User: How can a small protein grip a surface where a few oily side chains lie among charged and polar groups, all of which must give up water when covered? My target is YisX, an uncharacterized protein from Bacillus subtilis.

Target sequence: MNKIAIQKPNIPENLQTADFHDAVTQDDVISMHLFEDCTICGEDIERLCVEKTVFRNVVFIDVSFRHIELTDVIFEKCDLSNADFSGAVIHRTSVKQSKMVGMNVAEATLRNVSFEECHGHFSSFSYSNMKQVRFDHCALMQSECSDTVLQQTHFDGCELEGASFTGTSLQNMDISTCRFEQLHVSLDKLKGCKIAPEHAIAFARALGAVIV

Starting 94-residue minibinder: MDAREVAERIAEALEEHGYEVEVSVLPDLDDFVYEQAYADFEVDEDELDEVREVVEELAEELKEEIGDDSLRVNLNTRYIGGELKAFVNVRVRK

Backbone model:
């Protein structure tokens, strides 16, 4: 049996290095680049297309990349906090050991995407479609995953305190390895959701029980 | 002044306006340029203009103290579980 059926980014070994403005073509495309140890600040590019590219130790400040298209991309040790990627289309992308506080990934489509050891407090994935996505040991406290479609999507060892899945089906999802005392859910969308014994108290409270 | 201290100063100002504010600090990696903290609290939509004024005024004062390019302060909001939450993200250059 294959472990998580998530395709990894396919990136060539020989990547170009350039300043961000030099890397972006006239058609708003970045291809086969490495950005390392730099800051990308104040950029506003709708429908930026990024492919076969690595961002390592990059800080994004005041960036708006609405409807960004990512294909075969790696973000490692990046600061994506408050970045606007709303409406994104993300394929075969890996985000590792990165900050994503308040990052906007709402209304996005994610396919073959992994988030590993990320800090995504207050991040938003609402109104998104996820297929073959994994969140592995991520901090997602008070994040928004409302009205989102989750297919073959896994949360392993994540911190989910106060996160919202309202309007999102958790049917047959396994969140038993995650940590939370309160989780916002739609009670009619939990059939077959696997939880740890300690999680049952959170749902009893959601039903109005008082725990003594 | 580091990110925790800035976030705590912002939290104190907001607490004087009646908000219950929680401050959190993010883990810092060797290669990150900025330390990062945030302050979060519940807010009503009709209070956002006042909250923004408090945060922006204090942020400008603190930028004069520690350097314009050394401090980034962002106020954002999210509806979470039917309640409007505000968070102030603080980055301070190391």
């Amino acid at each position: 049996m294959n472990k998580i059926a998530i395709q990894k980014p396919n990136i060539p070994e020989n990547l170009q290095t350039a300043d961000f403005h030099d890397a972006v073509t006239q058609d708003d495309v970045i291809s086969m680049h490495l950005f390392e140890d730099c800051t990308i600040c104040g950029e506003d590019i709708e429908r930026l297309c990024v492919e076969k590219t690595v961002f390592r130790n990059v800080v994004f400040i005041d960036v708006s990349f609405r409807h960004i298209e990512l294909t075969d991309v790696i973000f490692e040790k990046c600061d994506l906090s408050n970045a606007d990627f709303s409406g994104a289309v993300i394929h075969r992308t890996s985000v590792k050991q990165s900050k994503m506080v308040g990052m906007n990934v709402a209304e996005a489509t994610l396919r073959n995407v992994s988030f590993e050891e990320c800090h995504g407090h207050f991040s938003s994935f609402s109104y998104s479609n996820m297929k073959q996505v994994r969140f592995d040991h991520c901090a997602l406290m008070q994040s928004e995953c409302s009205d989102t479609v989750l297919q073959q999507t896994h949360f392993d060892g994540c911190e989910l305190e106060g996160a919202s899945f309202t309007g999102t089906s958790l049917q047959n999802m396994d969140i038993s390895t995650c940590r939370f005392e309160q989780l916002h859910v739609s009670l009619d969308k939990l059939k077959g959701c696997k939880i740890a014994p300690e999680h049952a108290i959170a749902f009893a409270r959601a039903l109005g029980a008082v725990i003594v | 002044m580091d990110a925790r201290e800035v976030a705590e100063r912002i939290a104190e100002a907001l607490e004087e306006h009646g908000y219950e504010v929680e401050v959190s600090v993010l883990p810092d990696l060797d290669d990150f340029v900025y330390e990062q903290a945030y302050a979060d609290f519940e807010v009503d939509e009709d209070e956002l203009d006042e909250v923004r004024e408090v945060v922006e005024e204090l942020a400008e004062e603190l930028k004069e103290e520690i350097g314009d390019d050394s401090l980034r302060v962002n106020l954002n909001t999210r509806y979470i579980g039917g309640e409007l939450k505000a968070f102030v993200n603080v980055r301070v250059r190391k």

Expert: It has to cover the oily patches while offering the polar groups new partners. The structures and binding outcomes here are computed estimates, with no measurement behind them. Each round mutates the baseline, meaning the best binder so far.

User: Round 1 makes His17→Arg and Phe87→Trp. What happens?

Expert: His17, in the first helix, has no steady target contact, while Phe87, on strand 4, rests against target Gly102 and Phe122. The modelled interaction gets stronger, and both mutations enter the baseline. Trp87 keeps that packing and adds a hydrogen bond to target Asn82. Its ring NH may explain the gain, though Arg17, still without a steady partner, cannot be excluded.

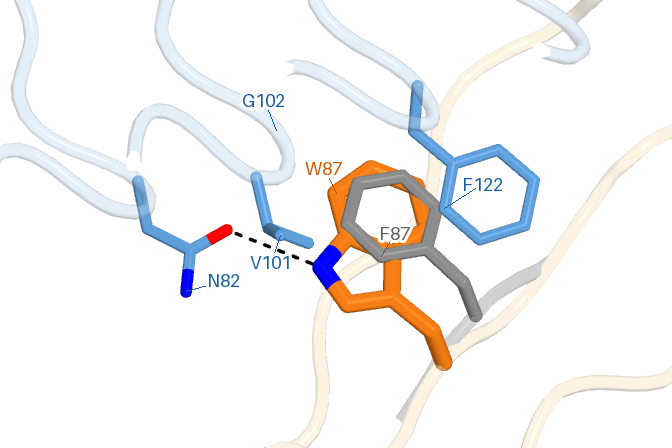
Phe87→Trp beside target Asn82, Gly102 and Phe122, with the old side chain gray, the new one orange and target residues blue. In every panel, a dashed line is a polar contact in that particular model; the description keeps to bonds found in a majority of the models.

User: What about Arg78→Leu with Ile80→Arg?

Expert: On strand 3, Arg78 hydrogen-bonds to the backbone of target Gly102 and Phe122, and Ile80 lies against target Phe122, Gln142 and Glu144. The pair is predicted to be very harmful and is dropped. Arg80 gains hydrogen bonds and a salt bridge to target Glu144, but Leu78 only grazes the surface. The new polar contacts may not repay the cost of shedding water and losing the old fit.

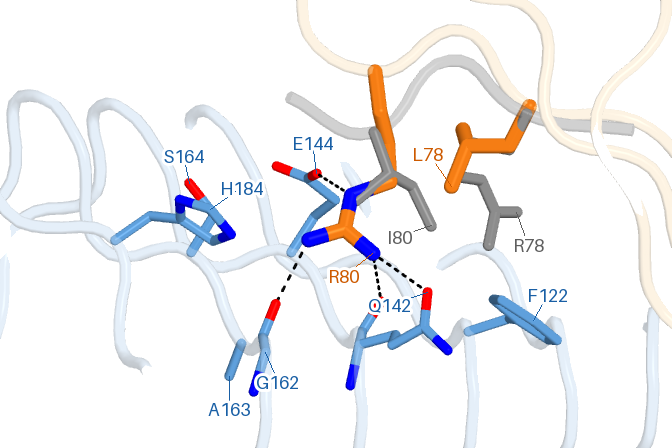
Ile80→Arg and Arg78→Leu near target Phe122, Gln142, Glu144 and Gly162.

User: And Leu29→Phe, Phe32→His and Trp87→Phe?

Expert: In a binder loop, Leu29 brushes target Lys77, and Phe32 leans on target Lys77 and Lys99. Trp87 bonds to target Asn82. The modelled interaction is about the same, so the baseline stays. Phe29 meets target Lys77 and Gln97, and His32 hydrogen-bonds to target Asn57, Lys77 and Lys99, perhaps offsetting the bond that Phe87 cannot make.

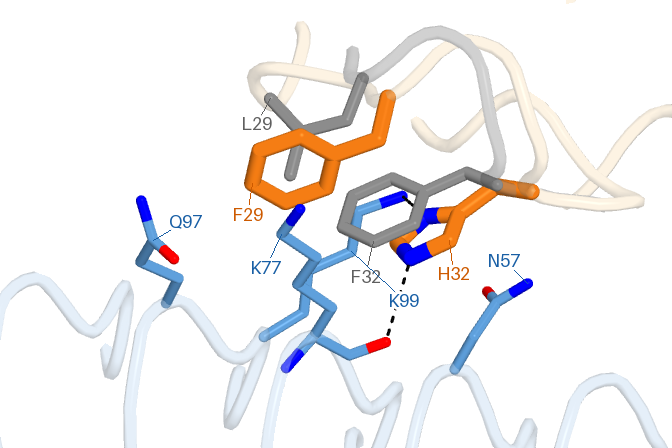
Phe32→His and Leu29→Phe near target Asn57, Lys77, Gln97 and Lys99.

User: How do Arg78→Leu, Lys85→Arg and Trp87→Phe fare?

Expert: The old residues hydrogen-bond to the target's backbone, Gln142 and Asn82, respectively. The set is predicted to be harmless but is not adopted. All three replacements pack against target Phe122, which may compensate. Since Leu78 is tolerated here, suspicion for round 2 falls on Arg80 or on that pairing.

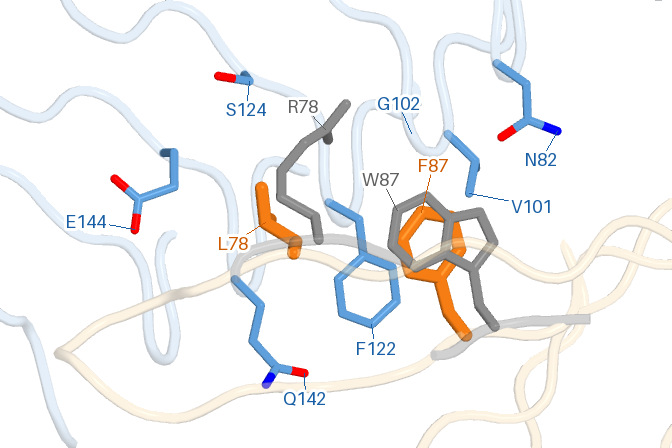
Arg78→Leu and Trp87→Phe near target Asn82, Gly102, Phe122 and Glu144.

User: Round 5 pairs Asp68→Glu with Trp87→Phe. What follows?

Expert: Asp68 sits in a loop without a steady target partner, and Trp87 touches target Asn82, Gly102 and Phe122. The modelled interaction gets weaker, so neither is kept. Glu68 finds no partner either, while Phe87 packs against target Val101, Gly102 and Phe122. Losing the Asn82 bond may contribute, but other sets tolerate that, so the contacts do not fully explain the drop.

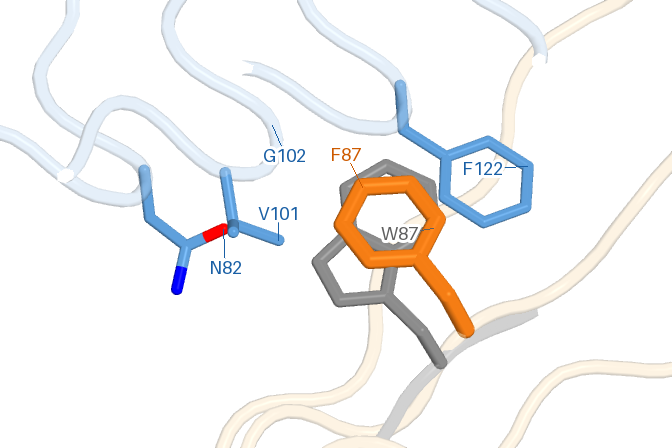
Trp87→Phe among target Asn82, Val101, Gly102 and Phe122.

User: What if Trp87→Phe comes with Leu75→Phe?

Expert: Leu75, on strand 3, makes no lasting target contact, and Trp87 has the same partners as before. The modelled interaction hardly changes, and the baseline stands. Phe75 stays out of the interface, while Phe87 keeps the ring packing. Binder Asn76 now hydrogen-bonds to target Asn82, possibly standing in for tryptophan.

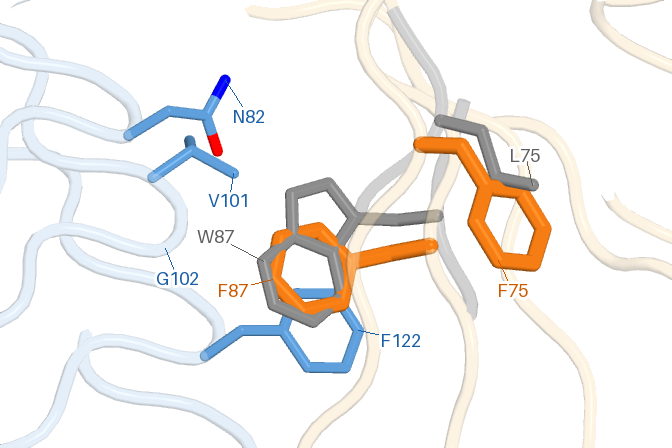
Trp87→Phe and Leu75→Phe, with target Asn82, Gly102 and Phe122.

User: What do Phe32→Glu, Arg72→Phe and Asn89→Thr do?

Expert: Phe32 lies against target Lys77 and Lys99, Arg72 on strand 3 against target Ile61, and Asn89 on strand 4 just reaches target Asn82 and Val101. The trio is predicted to be helpful and joins the baseline. Glu32 forms a salt bridge with Lys99, Phe72 covers Ile61, and Thr89 hydrogen-bonds to Asn82. Each looks chemically well matched, but none can take the credit alone.

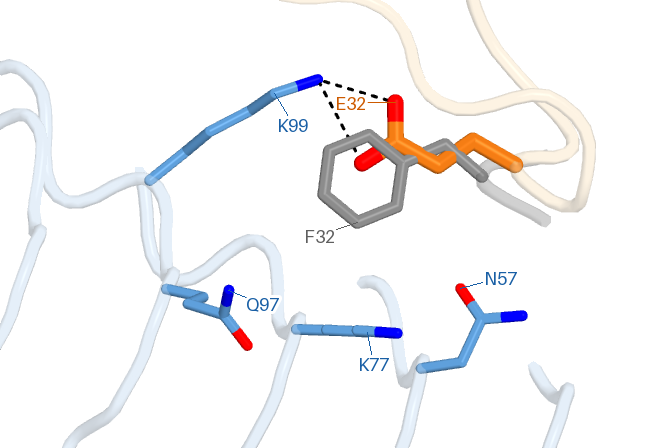
Phe32→Glu near target Lys77 and Lys99.

User: Next, Lys85→Ser and Trp87→Val?

Expert: Lys85 now only skims target Phe122 and Gln142, while Trp87 spans target Asn82, Gly102 and Phe122. The modelled interaction gets much weaker, and both are discarded. Ser85 has no steady contact, Val87 retains only Phe122, and the binder shifts position. The smaller side chains probably leave this patch underfilled.

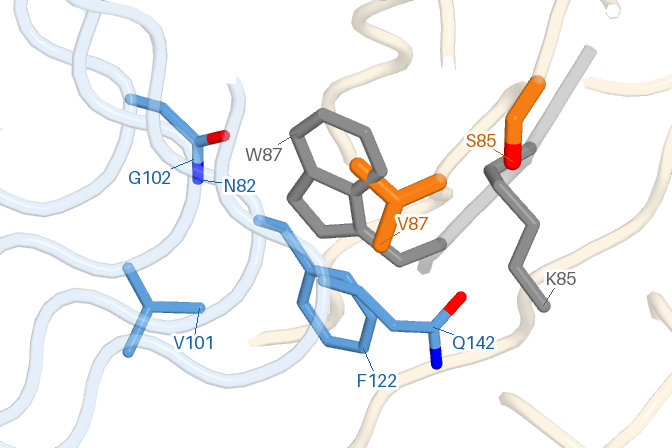
Trp87→Val and Lys85→Ser near target Asn82, Gly102, Phe122 and Gln142.

User: And Phe72→Arg with Arg91→Glu?

Expert: Both old residues touch target Ile61. Arg91, on strand 4, also forms a salt bridge with target Asp79 and bonds to the backbone of target Ser81. This pair is predicted to be very harmful and is not kept. Arg72 scarcely reaches Ile61, and Glu91 puts a negative charge beside Asp79. The charge reversal is the likelier cause, since earlier baselines carry Arg72.

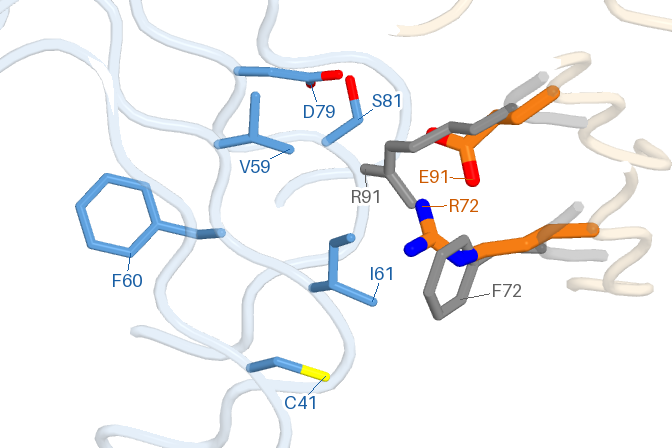
Arg91→Glu and Phe72→Arg near target Ile61, Asp79 and Ser81.

User: Round 10 makes Tyr38→Phe and Trp87→Phe. With what result?

Expert: Tyr38, on strand 2, contacts target Val101, His121 and Phe122, hydrogen-bonding to the histidine, and Trp87 bonds to target Asn82. The modelled interaction holds level, leaving the baseline alone. Both hydrogen bonds go, yet both rings still meet Phe122, suggesting that those bonds are dispensable here.

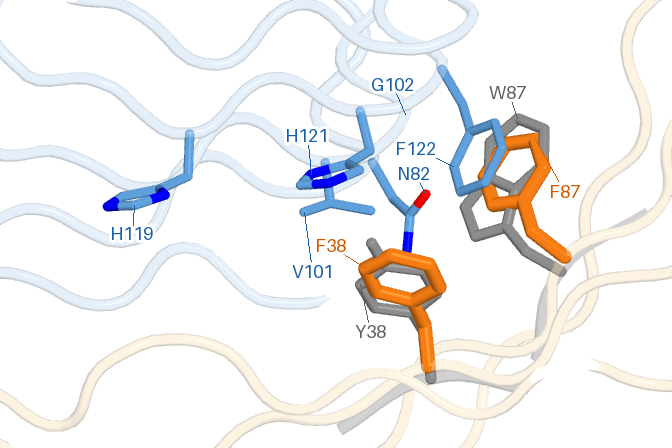
Tyr38→Phe and Trp87→Phe near target Asn82, His121 and Phe122.

User: What about Tyr38→Ser, Phe72→His and Lys85→Leu?

Expert: Tyr38 sits on the patch around target His121, Phe72 covers target Ile61, and Lys85 grazes target Phe122 and Gln142. Together they are predicted to be harmless, though none is carried forward. Ser38 loses steady contact, His72 stays on Ile61, and Leu85 settles against Phe122 and Gln142. Either that packing compensates, or the tyrosine contributes little.

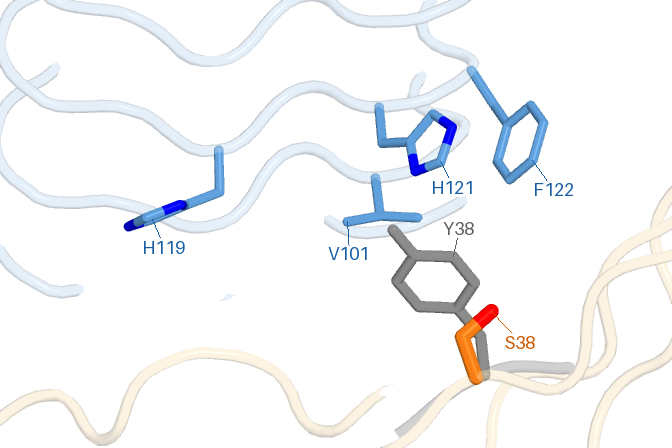
Tyr38→Ser with target Val101, His121 and Phe122.

User: How about Glu32→Phe and Asp40→His?

Expert: Glu32 pairs with target Lys99, and Asp40, on strand 2, touches target Phe122. There is little change in the modelled interaction and none to the baseline. Phe32 lies along target Lys77 and Lys99, His40 stays on Phe122, and binder Asp31 gains a salt bridge to Lys77. The loop appears to have more than one way to engage these lysines.

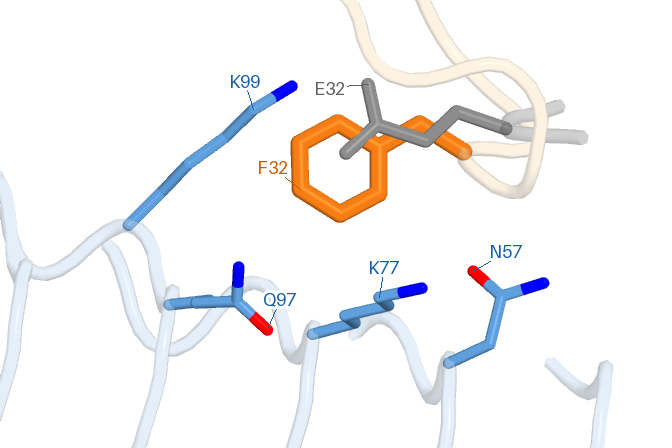
Glu32→Phe near target Lys77 and Lys99.

User: And Leu29→Glu with Trp87→Phe?

Expert: Leu29 rests on target Lys77, and Trp87 on target Gly102 and Phe122, with its bond to target Asn82. The pair is predicted to be harmless, and the baseline remains. Glu29 and binder Asp31 form salt bridges to Lys77, while Phe87 keeps only the packing. Exposed charge pairs often gain little over contact with water, which may apply here.

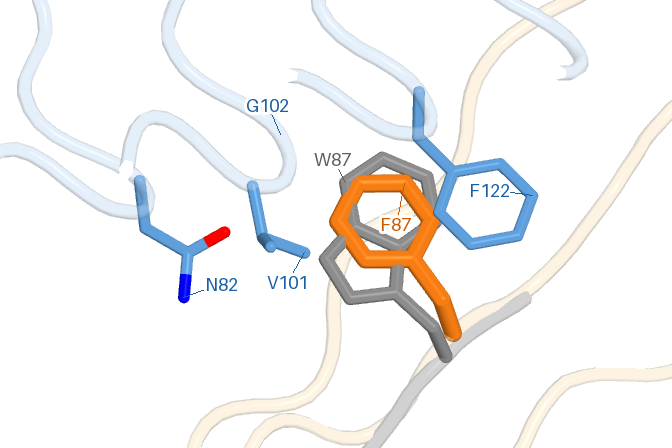
Trp87→Phe beside target Asn82, Gly102 and Phe122.

User: What comes of Pro27→Tyr and Asn74→Tyr?

Expert: Pro27, in the loop, makes a backbone hydrogen bond to target Lys99, and Asn74, on strand 3, bonds to target Asp62. The modelled interaction gets far weaker, so both are dropped. No reliable bound arrangement emerges from which to read new contacts. A loosened loop or crowding at position 74 is possible, but speculative.

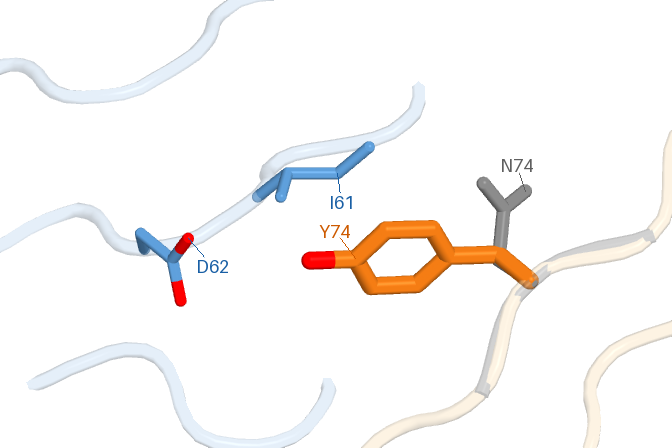
Asn74→Tyr near target Ile61 and Asp62, with the old binder laid onto the new pose.

User: Round 15 brings Tyr34→Phe and Asp40→Ser. What happens?

Expert: Tyr34, on strand 2, covers target Val59 and Ile61, and Asp40 touches target Phe122. The modelled interaction gets slightly stronger, and both enter the baseline. The new residues keep the same partners, and binder Arg91 adds a bond to the backbone of target Phe60. Removing a hydroxyl and a charge beside oily groups may ease burial, though their shares are unknown.

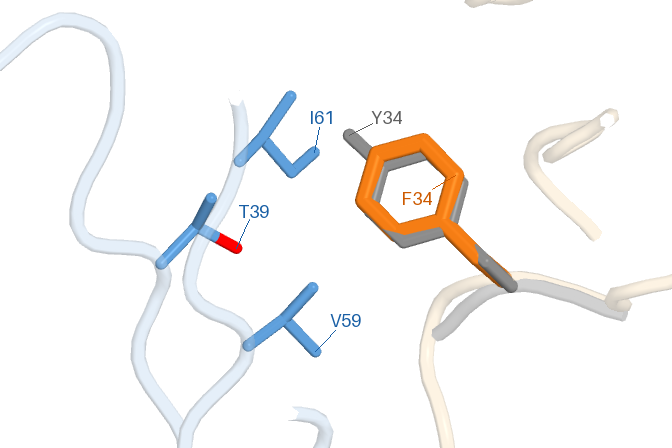
Tyr34→Phe beside target Thr39, Val59 and Ile61.

User: What about Phe72→Trp and Thr89→Asn?

Expert: Phe72 covers target Ile61, and Thr89 bonds to target Asn82. The modelled interaction stays much the same, so the baseline holds. Trp72 still meets Ile61, while Asn89 loses the bond and makes only glancing contact. The larger ring may offset a small loss, or neither change may matter much.

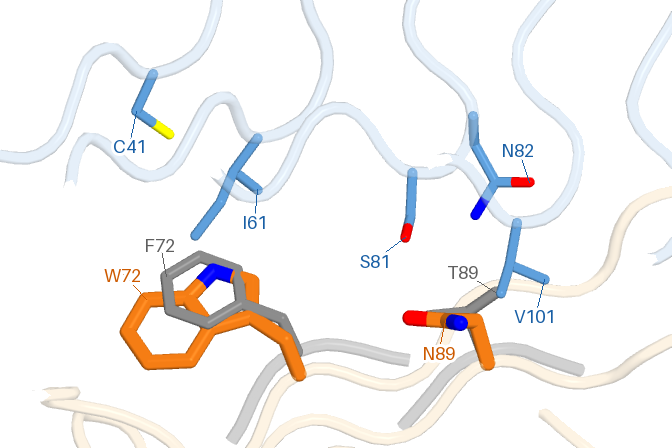
Phe72→Trp and Thr89→Asn near target Ile61, Ser81 and Asn82.

User: And Ala7→Phe with Gln36→Asn?

Expert: Ala7, in the first helix, has no steady target contact, while Gln36, on strand 2, hydrogen-bonds to target Asp79 and Ser81. The pair is predicted to be very harmful and is discarded. Asn36 loses both bonds, probably because it is one carbon shorter. Phe7 stays off the target, but its bulk could disturb the binder's fold.

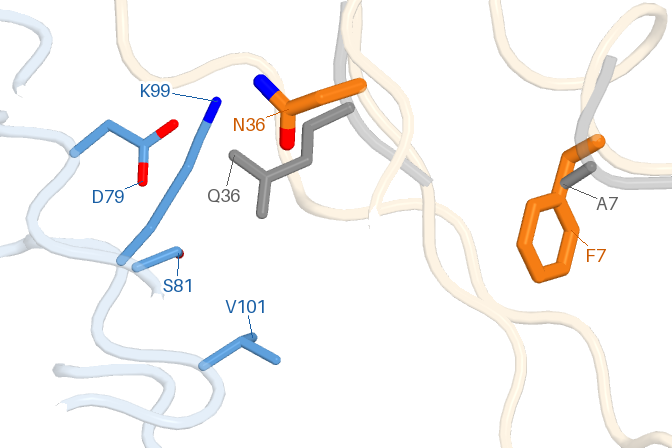
Gln36→Asn and Ala7→Phe, with target Asp79, Ser81 and Lys99.

User: How do Gln36→Asp, Arg78→Leu and Ile80→Arg fare?

Expert: Gln36 bonds to target Asp79 and Ser81, Arg78 to the target backbone, and Ile80 lies on target Phe122, Gln142 and Glu144. The modelled interaction gets much weaker, and the baseline stays. Asp36 pairs with target Lys99 but sits near Asp79, which likely repels it. Leu78 gives up the backbone bonds, and Arg80 pairs with Glu144. Those two also fare badly in round 2, so Asp36's share is uncertain.

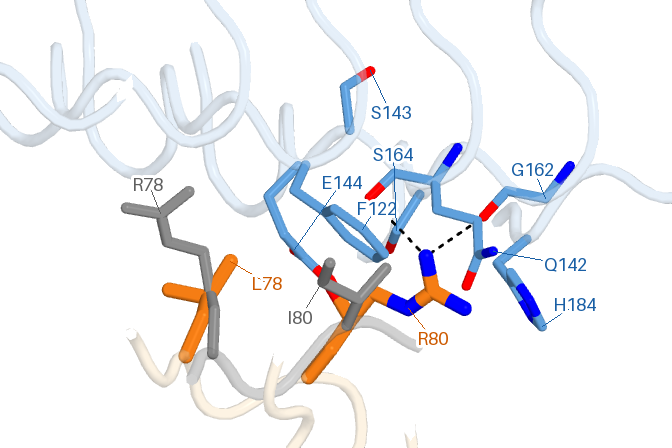
Ile80→Arg and Arg78→Leu near target Phe122, Gln142, Glu144 and Ser164.

User: Which design comes out best, and what does this target want?

Expert: The round 15 baseline does, with a modelled interaction far stronger than the start's and a confidently predicted interface. It carries His17→Arg, Phe32→Glu, Tyr34→Phe, Asp40→Ser, Arg72→Phe, Phe87→Trp and Asn89→Thr.

Final sequence: MDAREVAERIAEALEERGYEVEVSVLPDLDDEVFEQAYASFEVDEDELDEVREVVEELAEELKEEIGDDSLFVNLNTRYIGGELKAWVTVRVRK

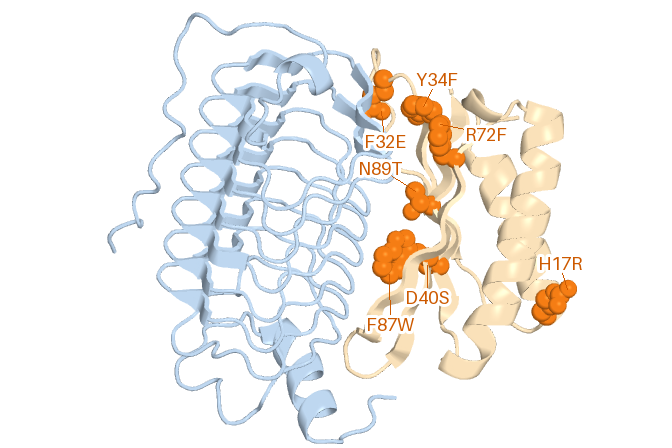
The whole final complex, with the target pale blue, the binder pale orange and side chains that differ from the start as orange spheres.

Because the mutations come in groups, each preference is an inference. The predictions favor a binder sheet that lays rings over two oily patches: Phe34 and Phe72 around target Ile61, and tryptophan, or often phenylalanine, at 87 over target Gly102 and Phe122. They also favor long polar side chains, Gln36 and Arg91, facing target Asp79 and Ser81, and the hydrophobic Ile80 beside target Phe122. Binder positions 29, 32, 38, 40 and 89 appear more forgiving.

The predictions disfavor combinations that put an acid beside target Asp79, shorten binder residue 36, shrink 85 and 87 together, pair Leu78 with Arg80, or place tyrosines at 27 and 74. A new salt bridge does not by itself signal a stronger modelled interaction, so weigh it against the packing and hydrogen bonds it displaces.